# Binding the edge of a GPW/gp25 family protein

An aspartate interrupts the hydrophobic residues that close the last strand of the target, a GPW/gp25 family protein from Enterobacter. The starting design, a 63-residue minibinder, paired its third strand with this edge and lay against a neighboring helix. All structures here were modeled, and every binding effect should be read as a prediction.

Target sequence: MTISLLHRLKNKGDSPRNTHTEYKESVCALFVDLCLLFSSRPLLPEDNKFPSLEKSVLNYGIRIIQDSMIKESKELMTEKLAKNIVQALYLYERRLSNITISRYNVTAEKISYRVDGLFNGNPLVFIVSWETSVSSYSLDAIL

Starting binder: SNEIKAEHLPVYEKDGRIVIPLRNIETGVSIELYFDSKEDAKAAAKEIVKKYPQFENVLKELQ

This is the structural model for those sequences.
């Protein structure tokens, strides 16, 4: 993980010490909840035709891109995974708003994204990484 | 194995910051939260433990 970028993107909450502590505590609770979201995979197929099920618990989690068949599709896979992450956050993490995601670093072994949003009106930024070798996510934030 | 739970991940220091690692050992999802001070990390750990008691060892390490 690249700490220098996280340092420049530090989530401050810009307020007196006591208010700062309450904000950091709330964000920590958010990240524990994000651990569950990123640990989960939807049961519904990607091409689900029943709109009433899109926000249900059956769709909870992050869709994982299984398509490692074609190296030429690495760019498309990276874009698709980004969309899957934002969709899940939009559907299931209502404390976050104005969510945007951008490519931070892409290698053969790891895809990292910068996620920006608002948490209780305060800017929040964190890094989400997908590590191919272990098929798992890592999240990093300076609080 | 299932013997190592998230509450057994040690708090550590990296680049002058306190790091609280959180990990779901069933799925491998990991989170690293960086704090500028031990006081901030301790306050965060208290709130995490209130909501998720399985992380109580994190608080003990910061005392």
């Amino acid at each position: 993980m690249t700490i220098s970028l996280l340092h420049r993107l530090k989530n401050k909450g810009d307020s007196p010490r006591n208010t700062h502590t309450e904000y950091k505590e709330s964000v920590c609770a958010l990240f524990v909840d994000l651990c569950l979201l990123f640990s989960s995979r939807p049961l519904l197929p990607e091409d689900n035709k029943f709109p009433s099920l899109e926000k249900s618990v059956l769709n909870y989690g992050i869709r994982i891109i299984q398509d490692s068949m074609i190296k030429e599709s690495k760019e498309l896979m990276t874009e698709k995974l980004a969309k899957n992450i934002v969709q899940a956050l939009y559907l299931y993490e209502r404390r976050l708003s104005n969510i945007t995601i951008s490519r931070y670093n892409v290698t053969a072994e790891k895809i990292s994204y910068r996620v920006d949003g608002l948490f209780n009106g305060n800017p929040l930024v964190f890094i989400v990484s997908w590590e191919t070798s272990v098929s798992s996510y890592s999240l990093d934030a300076i609080l | 194995s299932n013997e190592i739970k998230a509450e057994h991940l040690p708090v550590y220091e990296k680049d002058g910051r306190i790091v609280i690692p959180l990990r779901n050992i069933e799925t491998g999802v990991s989170i690293e939260l960086y704090f500028d001070s031990k006081e901030d990390a301790k306050a965060a750990a208290k709130e995490i433990v209130k909501k998720y008691p399985q992380f109580e060892n994190v608080l003990k390490e910061l005392q």

Residues belong to the binder unless marked as the target's.

## Design 1

In models of the complex, p.Asp15Tyr + p.Tyr34Phe + p.Asp36Trp + p.Tyr52Asn bound less favorably than the starting design. The pose shifted: the backbone at strand position 34 paired with target Leu139 instead of Ala141 and Leu143. Loop position 36 lost its salt bridge to target Lys10, and position 52 left target Val32.

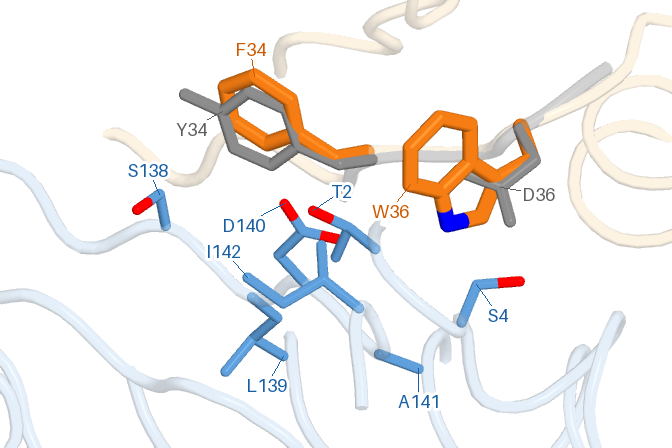
Substitutions p.Tyr34Phe and p.Asp36Trp near target Leu139 to Ile142, with the old binder laid onto the new pose, old side chains gray, new ones orange and target residues blue. Each close-up shows one of several predicted models, with close polar atoms joined by dashes; only those that persist from model to model count as bonds in the text.

## Design 2

Computationally, p.Ser30Thr + p.Leu33Met bound unfavorably compared with the starting design. Ser30 had paired with the target's strand and Leu33 had touched target Phe31 and Leu143. No reliable pose emerged to explain the loss.

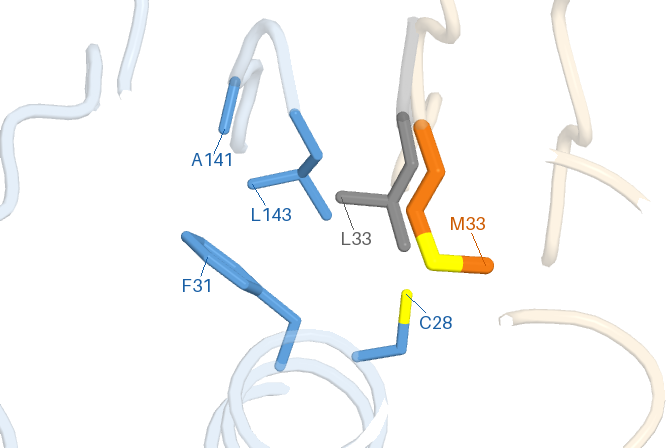
Substitution p.Leu33Met, overlaid on the earlier pose, near target Phe31 and Leu143.

## Design 3

The combination p.Asp15Asn + p.Arg17Lys + p.Val29Ala + p.Asp36Thr strongly disfavored predicted binding. The pose was uncertain, but alanine offers less surface than Val29 had laid against target Cys35, Phe38 and Ser39, and threonine lacks the charge of Asp36.

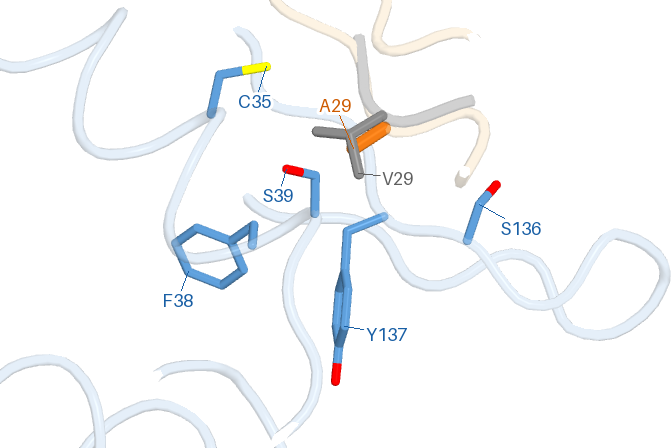
Substitution p.Val29Ala near target Cys35, Phe38 and Ser39.

## Design 4

For p.Arg17Leu + p.Leu33Val + p.Tyr34Phe + p.Lys51Met, the computed result was a large loss. With no dependable pose, the cause remained open. Three changes affected residues touching the target's final strand, and the fourth removed the salt-bridge partner of target Asp33.

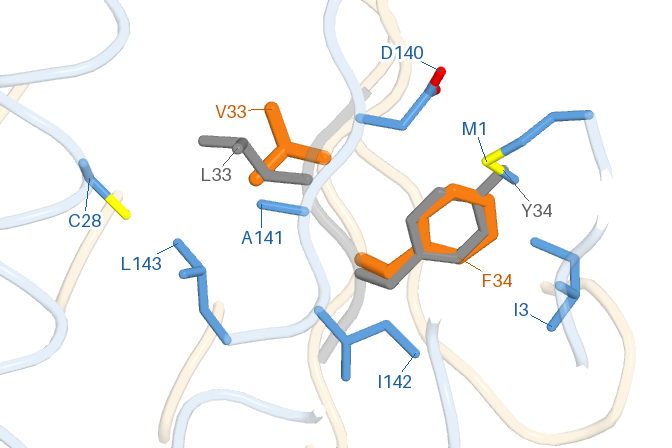
Substitutions p.Tyr34Phe and p.Leu33Val, overlaid on the earlier pose, near target Ile3, Ile142 and Leu143.

## Design 5

With p.His8Leu + p.Arg17Lys + p.Val29Lys, predicted affinity fell sharply. The binder could not be placed reliably. His8 had made no lasting contact, whereas lysine at 29 may have suited valine's largely nonpolar site poorly.

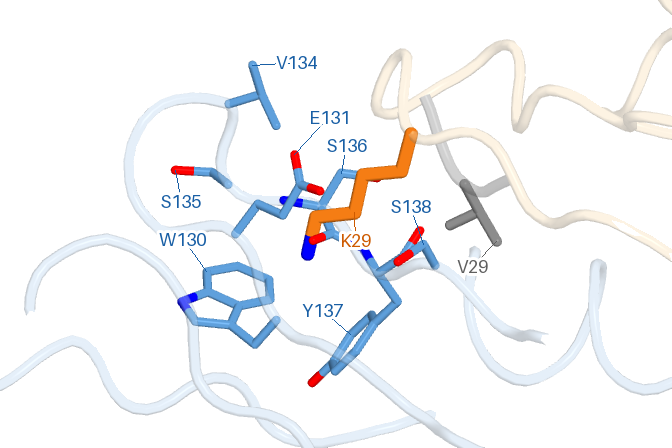
Substitution p.Val29Lys, overlaid on the earlier pose, near target Ser136 and Tyr137.

## Design 6

The variant p.Leu22Arg + p.Val29Ser + p.Glu32Lys + p.Ala43Glu had far lower modeled affinity than the starting design. Its pose was unresolved. Lys32 might have complemented target Asp140, but it came with polar replacements for three nonpolar residues on or near the target's helix.

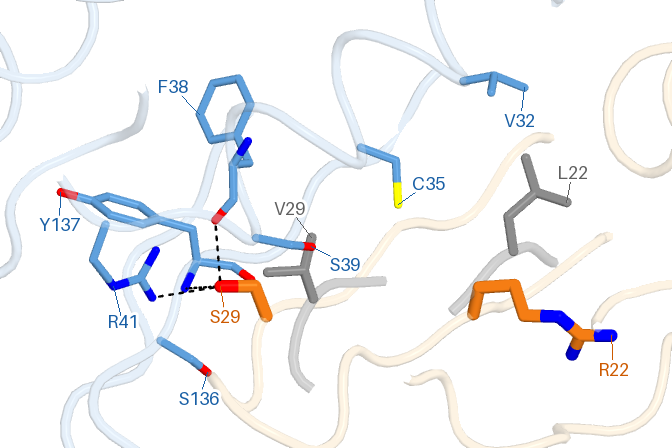
Substitutions p.Val29Ser and p.Leu22Arg near target Val32, Cys35 and Phe38.

## Design 7

In the modeled complex, p.Gly28Ala + p.Val29Ile + p.Glu47Asp bound much less favorably, without a trustworthy pose. Gly28 and Val29 had both hydrogen-bonded to target Ser136 through their backbones, so this segment may have had little room for added bulk.

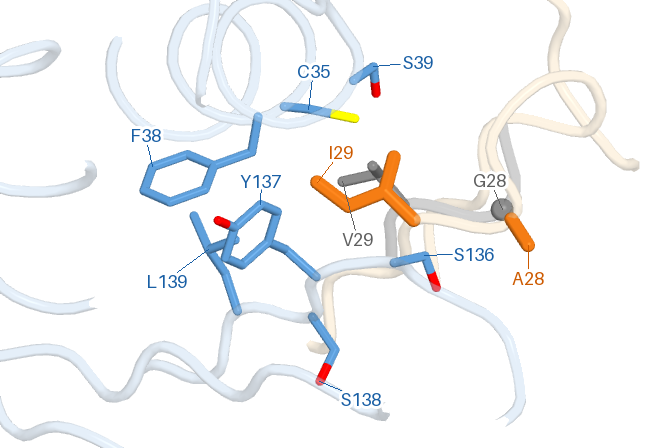
Substitutions p.Val29Ile and p.Gly28Ala near target Phe38 and Ser136.

## Design 8

Computationally, p.Ser30Tyr + p.Asp36Val compared unfavorably with the starting design. In a different pose, Tyr30 rested on target Ser136 and kept its backbone pairing with target Tyr137, but not Leu139. Val36 offered nothing in place of the salt bridge to target Lys10.

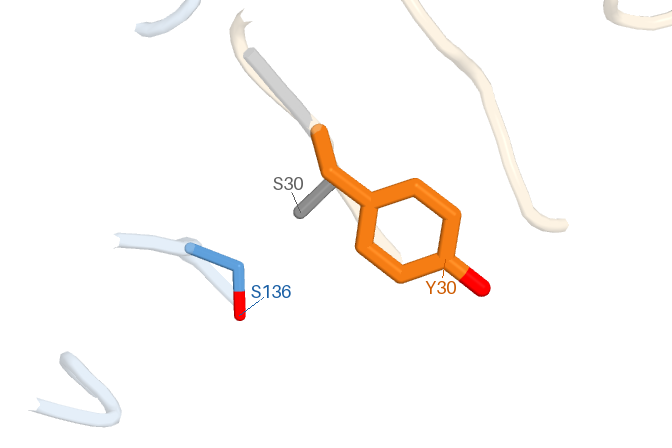
Substitution p.Ser30Tyr beside target Ser136, with the old binder laid onto the new pose.

## Design 9

The pair p.Val29Asp + p.Ile31Leu strongly disfavored modeled binding, and no clear pose was found. Both original residues had touched target Cys35. Burying a carboxylate there would probably be costly, as would losing two β-branched strand formers.

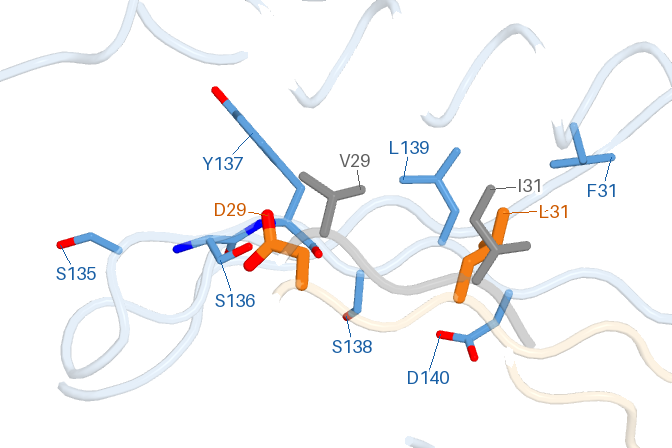
Substitutions p.Val29Asp and p.Ile31Leu, overlaid on the earlier pose, near target Phe31 and Tyr137.

## Design 10

For p.Arg17Tyr + p.Glu39Gln + p.Ile48Leu, the predicted result was a gain over the starting design. On the second strand, Arg17 had touched only target Ile142, whereas Tyr17 also reached target Ile3 and hydrogen-bonded to target His7. A ring with a polar tip plausibly suited this mixed patch. Helix residue Leu48 kept the contact with target Cys28, and Gln39 stayed clear. All three substitutions were carried forward.

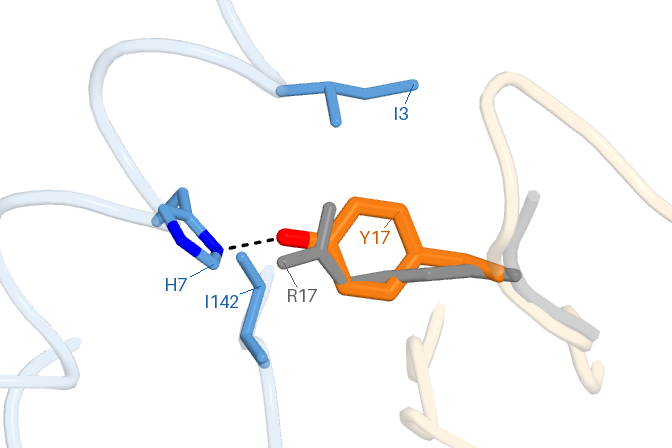
Substitution p.Arg17Tyr near target Ile3, His7 and Ile142.

## Design 11

With p.Glu32Phe + p.Leu33Met, predicted affinity rose above that of design 10. Glu32 had placed a negative charge beside target Asp140. Phe32 lay against that aspartate with backbone pairing intact, probably relieving repulsion, and Tyr34 gained a hydrogen bond to it. Met33 still touched target Cys28 and Leu143, though not Phe31. This became the best design so far.

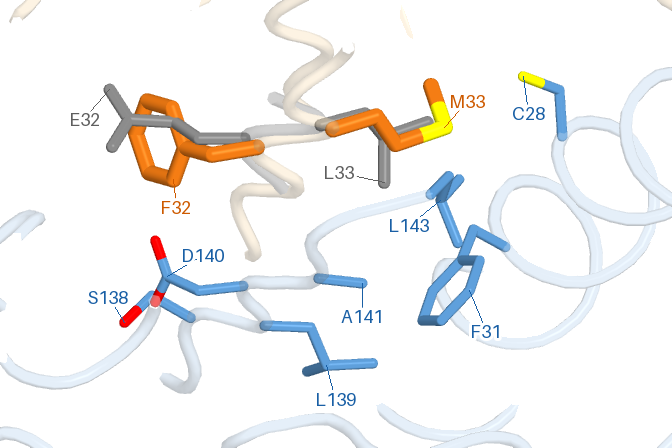
Substitutions p.Leu33Met and p.Glu32Phe near target Cys28, Asp140 and Leu143.

## Design 12

The variant p.Glu3Asp + p.Asp15Tyr + p.Met33Tyr + p.Asp40Gly had much lower computed affinity than design 11. Tyr33 added a hydrogen bond to the backbone of target Cys28, but Tyr15 lost touch with target Ile3. Gly40 gave up a salt bridge to target Lys24 and may have loosened the binder's helix.

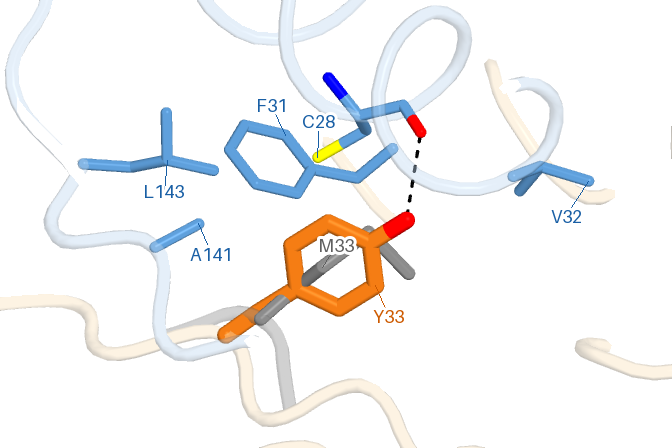
Substitution p.Met33Tyr near target Cys28, Phe31 and Leu143.

## Design 13

In models, p.Ile31Trp + p.Phe32Glu + p.Tyr34Phe + p.Phe35Leu bound far less favorably than design 11. No pose was secure. Tryptophan may have crowded the space among target Phe31, Cys35 and Leu139, while an acid returned near target Asp140 and the hydroxyl at 34 disappeared.

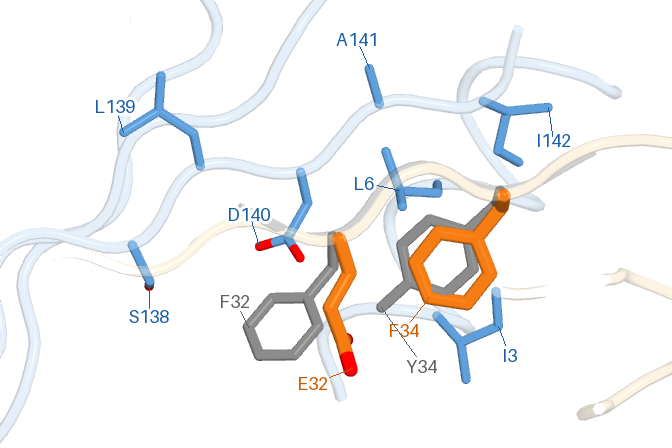
Substitutions p.Tyr34Phe and p.Phe32Glu near target Asp140 and Ile142.

## Design 14

Computationally, p.Val29Lys + p.Phe32Glu + p.Met33Leu compared very unfavorably with the best design so far. It reversed both changes of design 11 and put a charge in valine's place, but the uncertain pose left their shares of the loss unknown.

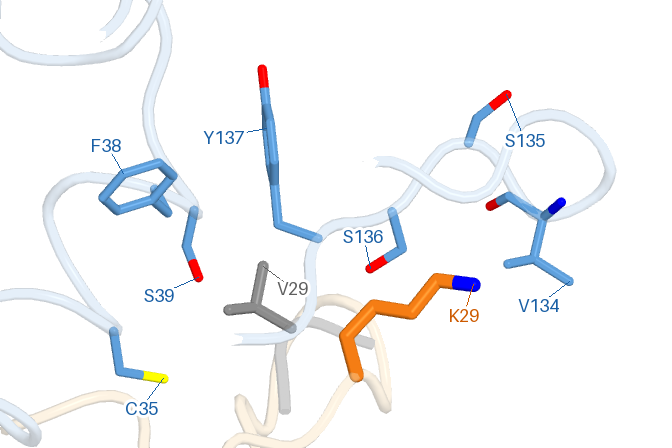
Substitution p.Val29Lys, overlaid on the earlier pose, near target Cys35, Phe38 and Tyr137.

## Design 15

The pair p.Phe32Glu + p.Leu48Ile strongly disfavored predicted binding. Backbone pairing survived, but Glu32 again sat near target Asp140, and Tyr34 lost its contacts with that residue. Ile48 kept target Cys28 and added Val32, making charge repulsion the likelier cause.

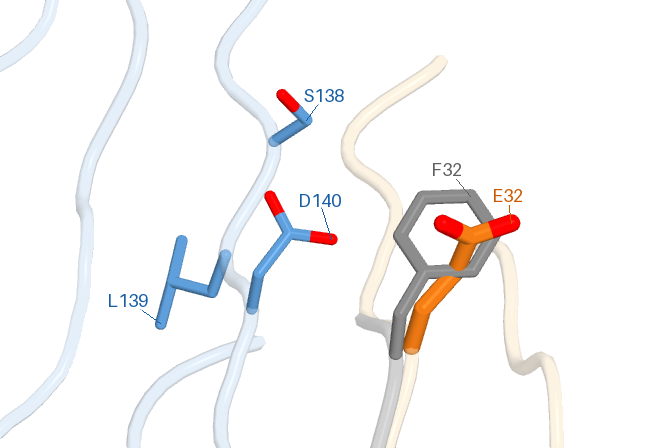
Substitution p.Phe32Glu near target Asp140.

## Design 16

For p.Asp15Val + p.Phe35Trp + p.Glu47His, the modeled result was a large loss relative to design 11. Histidine removed an acid near target Glu25, while tryptophan enlarged a residue that had fitted against target Cys28 and Leu143. Without a credible pose, contacts could not explain the outcome.

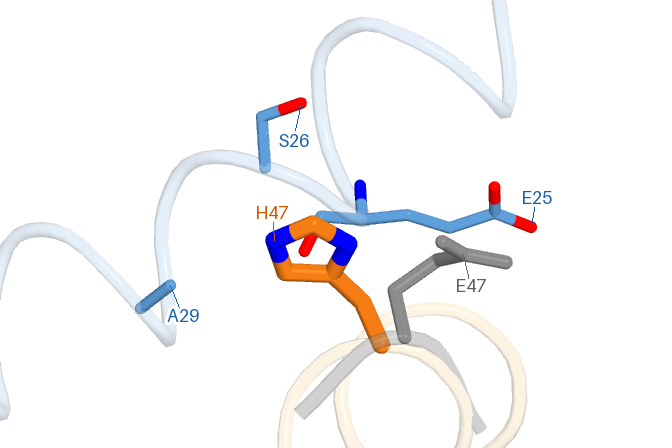
Substitution p.Glu47His, overlaid on the earlier pose, near target Glu25 and Ala29.

## Design 17

With p.Tyr17Arg + p.Phe32Glu + p.Ala43Leu + p.Leu48Ile, predicted affinity dropped far below that of design 11. Arg17 bonded to target His7 but missed target Ile3 and Ile142, and Leu43 found no lasting partner. As in design 15, Glu32 approached target Asp140 and Tyr34 let go of it.

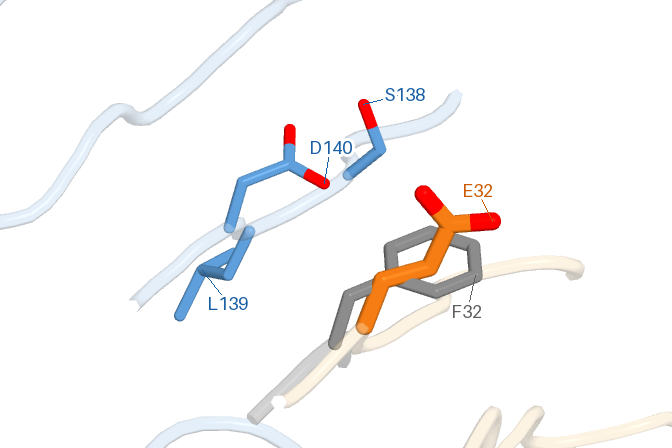
Substitution p.Phe32Glu beside target Ser138, Leu139 and Asp140.

## Design 18

The variant p.Ile31Val + p.Phe32Asn + p.Phe35Leu + p.Glu47Val had higher computed affinity than design 11. Asn32 hydrogen-bonded to target Asp140, where phenylalanine had only packed. Val47 removed the like charge near target Glu25 and also reached target Cys28 and Ala29. Val31 kept isoleucine's partners, while Leu35 retained target Leu143 but lost Cys28. Better matching to the two target acids may explain the gain, and all four substitutions were kept.

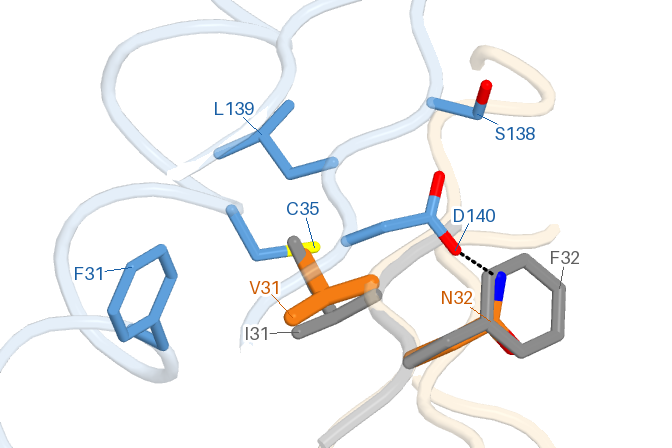
Substitutions p.Phe32Asn and p.Ile31Val near target Phe31, Cys35 and Asp140.

## Design 19

In the modeled complex, p.Tyr17Met + p.Ala44Arg bound much less favorably than design 18. Met17 kept target Ile142 but lost Ile3 and His7. Helix residue Arg44 bonded to the backbone of target Leu143, yet brought positive charge near target Lys24, whose salt bridge with Asp36 disappeared. Either change could have contributed.

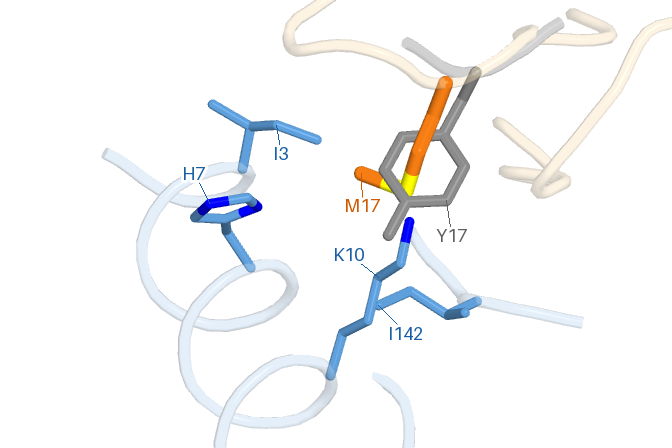
Substitution p.Tyr17Met near target Ile3, His7 and Ile142.

## The resulting binder and its site

Design 18 was the best overall, with a confidently modeled interface and far better predicted binding than the start. It combined Tyr17, Val31, Asn32, Met33, Leu35, Gln39, Val47 and Leu48.

Final binder: SNEIKAEHLPVYEKDGYIVIPLRNIETGVSVNMYLDSKQDAKAAAKVLVKKYPQFENVLKELQ

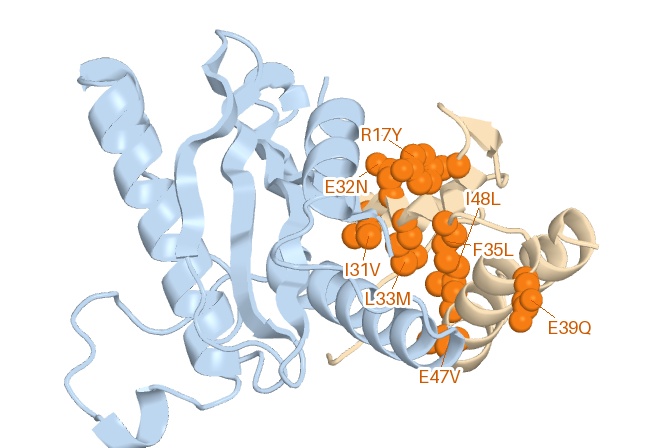
The final complex, with the target pale blue, the binder pale orange and side chains differing from the start as orange spheres.

Because substitutions always came in groups, single-position preferences remain inferences. The predictions favored a strand whose residues 30, 32 and 34 paired with the backbone of target Tyr137 to Leu143, with modest hydrophobic side chains at 29, 31, 33 and 35 covering target Cys28, Phe31, Cys35, Phe38 and Leu143. Every design that replaced Val29 fared much worse.

The models also favored tyrosines at 17 and 34, spanning target Ile3 and Ile142 and bonding to target His7 and Asp140, respectively. They preferred an uncharged residue at 32, such as asparagine, and a small nonpolar one at 47. Asp36, Asp40 and Lys51 supplied opposite charges for target Lys10, Lys24 and Asp33. The predictions argued against like charges near target Asp140, Glu25 or Lys24, charged residues at 29, and tryptophan at 31 or 35.